Side-chain swaps in a minibinder against a helix-turn-helix regulator

The target, a bacterial helix-turn-helix transcriptional regulator: MRKFIPAKKRVDVTPGESVRIIRELQGLTQTQLSEECGIPQTTISGIETGRVNLGVERAKTLATALHVHPAVLVFPGWQLESAA

The starting design, a 70-residue minibinder: YREIALLRSTIAYLPRQIVEVKRRKRANPKSKRSGKEKRAEDRRLTKILIFTQRIVAYLEAMLAVELANQ

Structure prediction before any mutation:
């Protein structure tokens, strides 16, 4: 066998990108999400851009406000590792 | 009812968003944006589509486990 199967490309989504994606899919501004969950708008902006770390408590708070399971925001397992 | 209800509601929500993302991907080439902006938007929508599809699959697996433990 002389050729290798091409490796599958990875799709990387950070926790902050997950927050932005779900917020935008729901048609919410950062300000509207801030009003829903009590997290300051500037903090939401920092989370989405990666300037502010998304901790467990804020992940739960955001998931509740966005009406999704927290797993959506915790980036579980969609990195496609070809060897794993 | 606690974990299961949230899984069910999220799984019901996300397929609607997949349909909308696909609609936007189809409409994007016909937009009034520049070619550079169209390519950037398509890459963004593709990332969102892959992300959303994989989340649905993951949540369905979680739901199946939770139902088996019921």
């Amino acid at each position: 066998m002389r050729k290798f199967i091409p490796a599958k490309k990875r799709v990387d989504v950070t926790p902050g990108e997950s927050v932005r994606i779900i917020r935008e899919l729901q048609g919410l501004t950062q300000t509207q999400l801030s009003e829903e969950c009590g997290i300051p708008q500037t903090t939401i902006s920092g989370i989405e851009t990666g300037r502010v770390n998304l901790g467990v408590e804020r992940a739960k708070t955001l998931a509740t406000a966005l009406h999704v399971h927290p797993a959506v925001l915790v980036f579980p397992g969609w990195q496609l590792e070809s060897a794993a | 009812y606690r974990e299961i209800a949230l899984l069910r509601s999220t799984i019901a929500y996300l397929p609607r968003q997949i349909v909308e993302v696909k609609r936007r991907k189809r409409a994007n080439p016909k937009s009034k944006r520049s070619g550079k902006e169209k390519r950037a938007e398509d890459r963004r929508l593709t990332k969102i589509l892959i992300f959303t599809q994989r989340i649905v699959a993951y949540l369905e697996a979680m739901l199946a486990v939770e139902l088996a433990n019921q």

The site combined a helical stretch of the target, carrying Glu17, Ser18, Ile21, Ile22 and Leu25, with a short helical turn at Pro70 to Val72 and loop residues including Val13, Val68 and His69. The binder's first helix lay against target Val68, His69, Leu25 and Gln26, while its second reached across Val13, Ile21, Ala71 and Val72 to His69. Binding was never measured, and all structures and outcomes here are computational predictions.

The F51Y design was predicted to associate with the target about as readily as the starting design. Binder Phe51, on the second helix, rested against target Val13, Ser18 and Ile21. Tyrosine kept those contacts, reached target Phe75 and hydrogen-bonded to the backbone of Val72. The cost of burying a hydroxyl may have offset the new bond, and phenylalanine stayed.

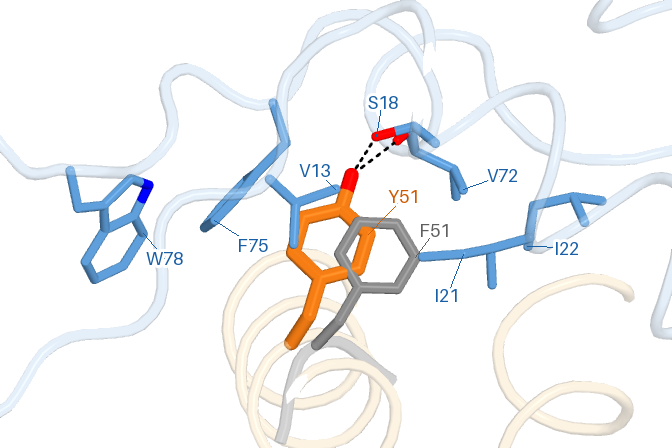
F51Y, with the old side chain in gray, the new one in orange and target residues including Val13, Ser18, Ile21, Val72 and Phe75 in blue. Throughout, dashed lines are the polar contacts of just the one model drawn; the discussion ignores those that don't recur across predictions.

The predicted effect of L59Y was unfavorable for binding. Leu59, on the binder's second helix, had sat against target His69, whereas the tyrosine design could not be placed reliably. A large ring may fit poorly where several binder side chains gather around one histidine. Leucine was retained.

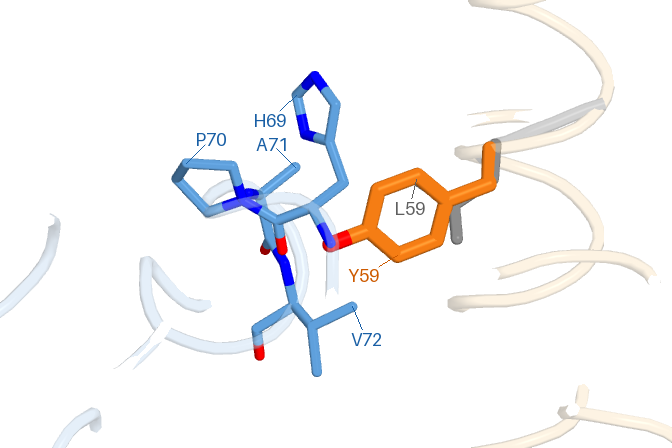
The L59Y variant laid onto the earlier design's pose, beside target His69, Pro70, Ala71 and Val72.

Modelling I55K suggested better binding to the target. On the binder's second helix, Ile55 had made nonpolar contact with target Val72 and Trp78. Lysine still lay against Val72 and added hydrogen bonds to the backbone of target Ala71 and Val72. Carbonyls at the end of a helical turn often lack partners, so an amino group on a long, flexible chain plausibly suited this spot. Binder Ile48, Phe51 and Met62 also gained contacts with target Leu25, Val72 and Ala71, respectively, while binder Tyr13 lost target Gln26. This design became the current lead.

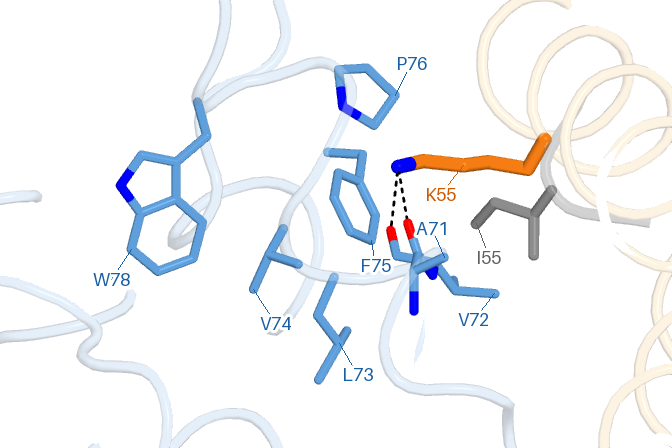
I55K among target Ala71, Val72, Val74, Phe75 and Trp78.

With Y58L, the binder was expected to associate about as readily as the current lead. The ring of binder Tyr58, on the second helix, had leaned on target Ala71 and Phe75, while leucine only grazed Ala71 and Pro76. Binder Tyr13 regained target Gln26, and binder Met62 lost target His69. The ring appeared dispensable, but the swap offered no advantage and was left out.

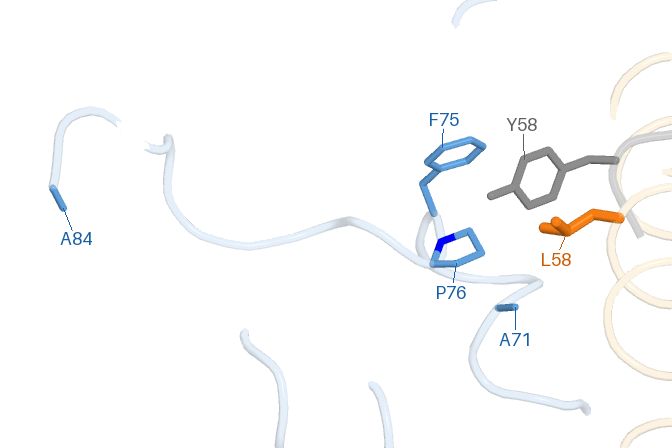
Y58L near target Ala71, Phe75 and Pro76.

For L14E, the computed effect on binding was strongly unfavorable. Leu14, on the binder's first helix, had made only glancing contact with target Ile22 and Val72, and the glutamate design had no dependable pose. A carboxylate may be costly beside these nonpolar residues, or the leucine may have helped hold the binder's helices together. The sparse contacts alone did not explain so large a loss. Leu14 stayed.

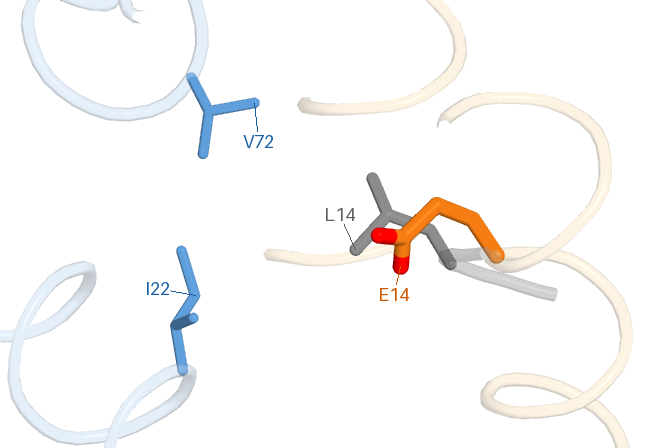
L14E beside target Ile22 and Val72.

Predictions for F51W pointed to poorer binding. Tryptophan touched the same target residues as binder Phe51 did in the current lead: Val13, Ser18, Ile21, Ile22 and Val72. Elsewhere, binder Tyr58 lost its contact with target Phe75. The larger ring may have fitted less comfortably, although the contacts showed no clear cause, and the swap was dropped.

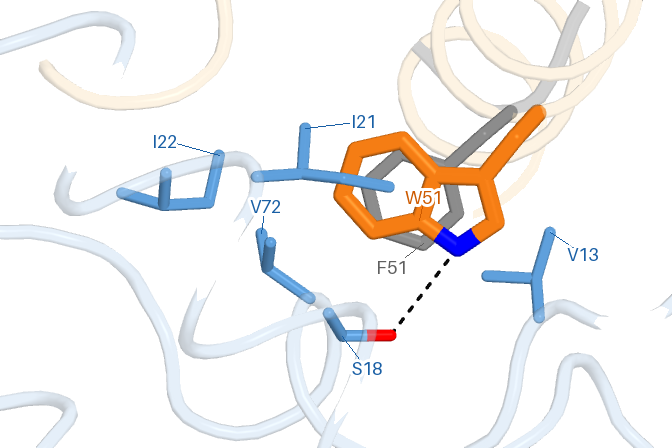
F51W among target Val13, Ser18, Ile21, Ile22 and Val72.

The R54N design was predicted to bind about as readily as the current lead. Binder Arg54, on the second helix, had brushed target Lys9, Arg10 and Val11, and asparagine just reached Lys8. Binder Lys55 gained contact with target Ala71 and a hydrogen bond to the Val74 backbone. Against that, binder Arg44 lost its salt bridge to target Glu24, and binder Ile48 and Tyr58 parted from target Leu25 and Phe75. These changes may have cancelled out, and the current lead stood.

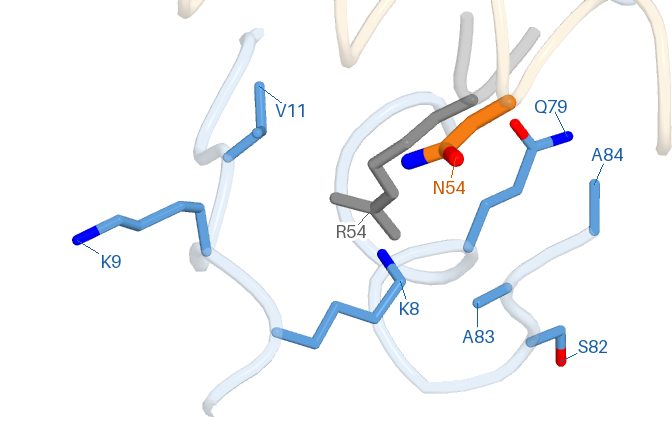
R54N near target Lys8, Lys9 and Val11.

The modelled effect of Y13H was highly unfavorable for binding. Tyr13, on the binder's first helix, had rested on target Val68, and with histidine the binding arrangement became uncertain. A smaller, more polar ring probably covered the valine less well. Tyrosine was kept.

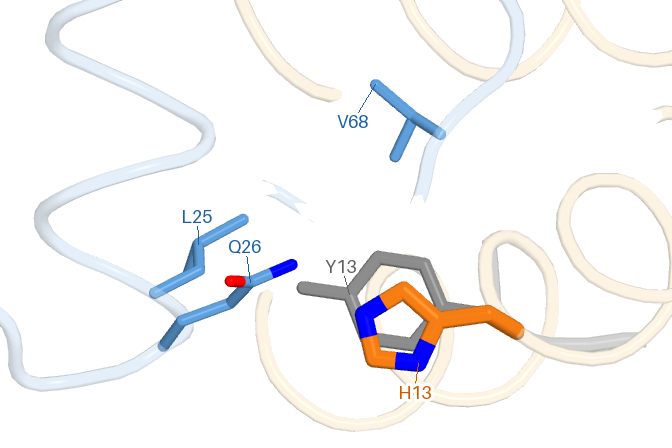
Y13H with target Leu25, Gln26 and Val68.

Modelling L7I suggested essentially unchanged binding. Both leucine and isoleucine at this position on the binder's first helix lay against target His69, consistent with their similar size and nonpolar character. Binder Lys55 gained a hydrogen bond to the backbone of target Val74 without evident benefit, and the swap was not adopted.

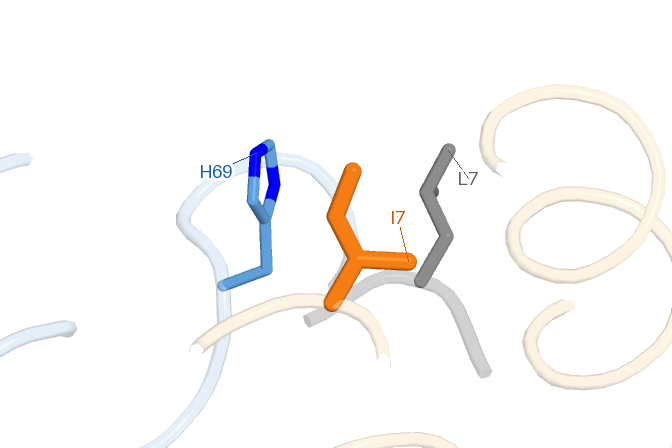
L7I beside target His69.

The A57I design was expected to engage the target about as readily as the current lead. Neither side chain at this position on the binder's second helix made lasting contact with the target, which probably explained the indifference. Binder Tyr58 shifted from target Phe75 to Pro76, and binder Lys55 again reached the backbone of target Val74. Alanine remained.

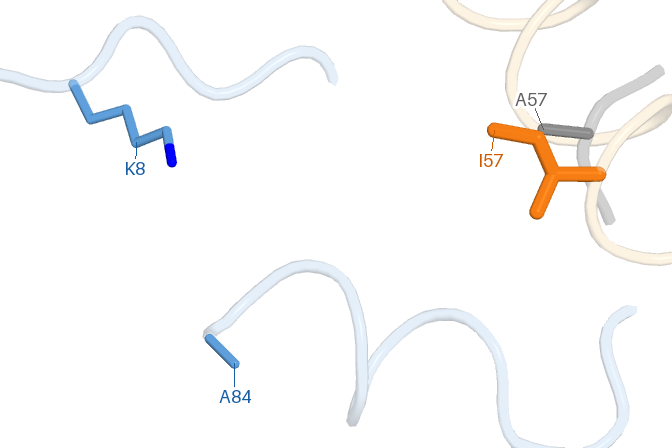
A57I with target Lys8 and Ala84.

The predicted effect of P15K was favorable for binding. Neither proline nor lysine, on the binder's first helix, held a steady contact with the target, and the only change elsewhere was that binder Lys47 lost target Val13. The contacts therefore did not explain the gain. Proline lacks the backbone hydrogen needed for helical hydrogen bonding, so replacing it may have steadied the helix carrying binder Tyr13 and Leu14. The design with I55K and P15K became the current lead.

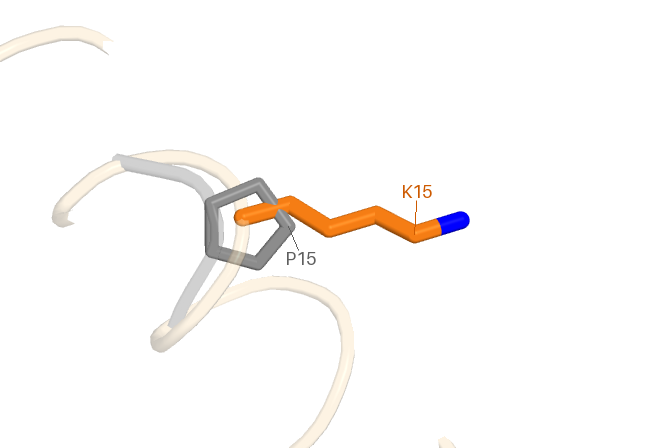
P15K, with no target residue near enough to be drawn.

Calculations on I48Q suggested much the same binding. Ile48, on the binder's second helix, had touched target Ile21 and Leu25, and glutamine kept only Leu25. The position evidently tolerated a polar side chain, perhaps because the amide could stay exposed to water. The current lead kept isoleucine.

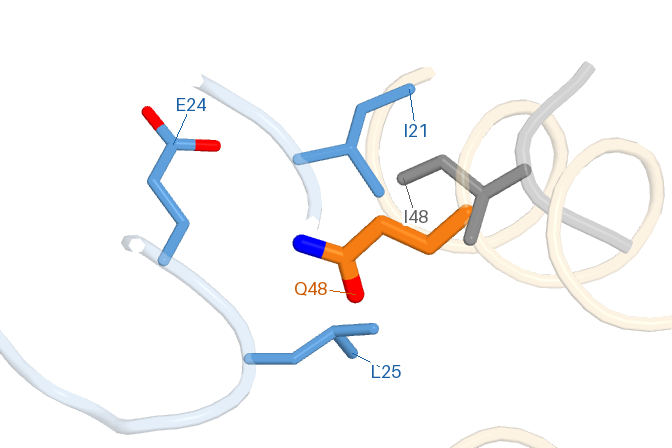
I48Q beside target Ile21, Glu24 and Leu25.

With F51A, the binder was predicted to associate less readily than the current lead. Binder Phe51 had spanned target Val13, Ser18, Ile21 and Ile22, but alanine reached only Val13. A new hydrogen bond from binder Lys55 to the backbone of target Phe75 did not make up the difference. Taken with the tyrosine and tryptophan designs, this suggested a hollow suited to a single six-membered ring. Phe51 was retained.

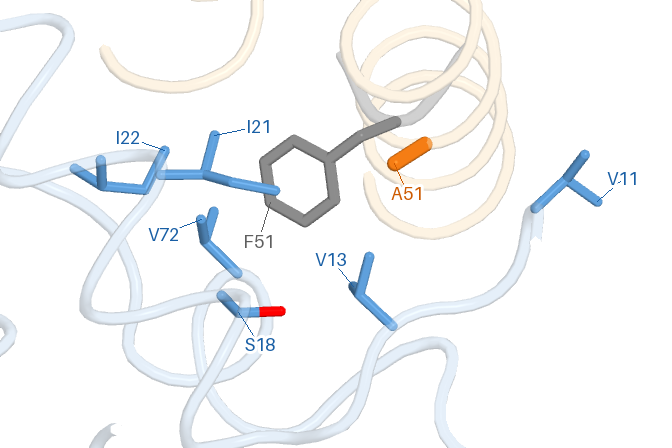
F51A among target Val13, Ser18, Ile21 and Ile22.

The computed effect of K47M was neutral for binding. Lys47, on the binder's second helix, had formed a salt bridge with target Glu17, whereas methionine merely skimmed target Ile21. Exposed salt bridges often contribute little because water competes for both charges, which may have been the case here. The swap was not carried forward.

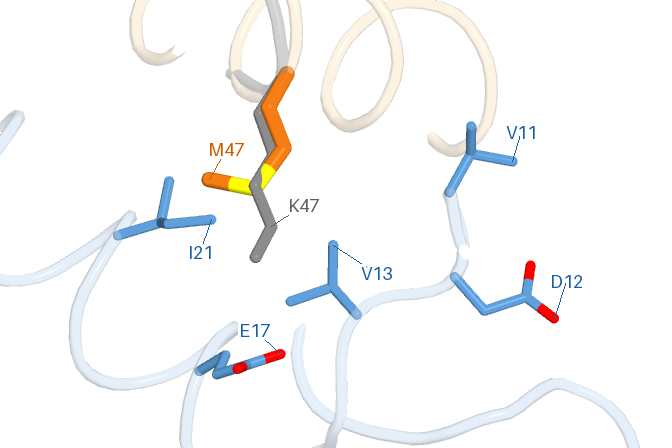
K47M near target Val13, Glu17 and Ile21.

Modelling Y13N suggested poorer binding to the target. Where binder Tyr13 had lain against target Val68, asparagine made only faint contact with Gln26, His67 and Val68. Both replacements tried at this position were smaller and polar, and both fared worse, supporting the inference that tyrosine's broad ring mattered. It stayed in place.

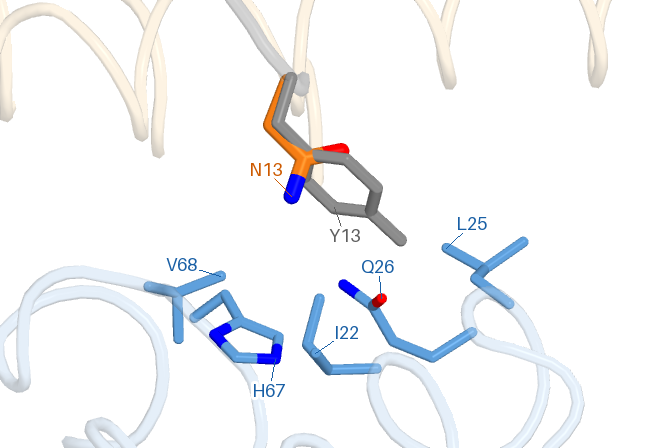
Y13N with target Gln26, His67 and Val68.

R54N, now made on the design containing P15K, was predicted to let the binder associate more readily than the current lead. Binder Arg54 had lightly touched target Arg10 and Val11, and asparagine just grazed Lys9. Removing a positive charge beside this basic stretch of the target might have helped, but the same swap had been neutral before P15K, and these slight contacts did not explain the difference. The swap was kept, although its benefit appeared to depend on the rest of the binder.

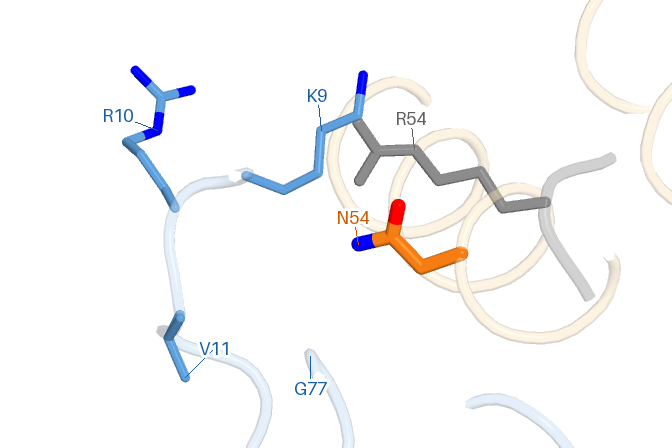
R54N near target Lys9, Arg10, Val11 and Gly77.

The best design overall combined P15K, R54N and I55K, and was predicted to bind far better than the starting design, with a confidently modelled interface. Its sequence: YREIALLRSTIAYLKRQIVEVKRRKRANPKSKRSGKEKRAEDRRLTKILIFTQNKVAYLEAMLAVELANQ

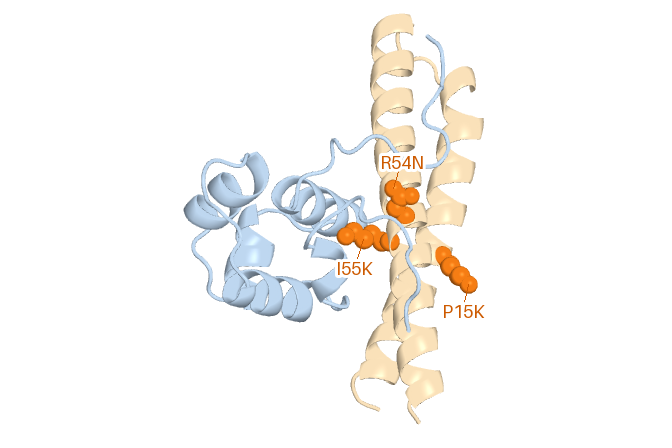
The whole final complex, with the target in pale blue, the binder in pale orange and the side chains from P15K, R54N and I55K as orange spheres.

Against this target, the predictions favored a single aromatic ring at binder position 51, set among target Val13, Ser18, Ile21, Ile22 and Val72, and a lysine at binder position 55, hydrogen-bonded to the backbone of target Ala71, Val72 and Val74. They also favored keeping binder Tyr13 over target Val68, binder Leu14 near target Ile22 and Val72, and binder Leu59 against target His69. Binder Glu3, Leu6, Leu7, Thr10 and Met62 completed the surroundings of that histidine, though of these only Leu7 was varied. Lysine was preferred to proline at binder position 15, and with it present, asparagine was preferred to arginine at 54. Binder positions 7, 47, 48, 57 and 58 each tolerated the one alternative tried. The changes the predictions disfavored were glutamate at 14, smaller polar residues at 13, tyrosine at 59, and a side chain as small as alanine or as large as tryptophan at 51.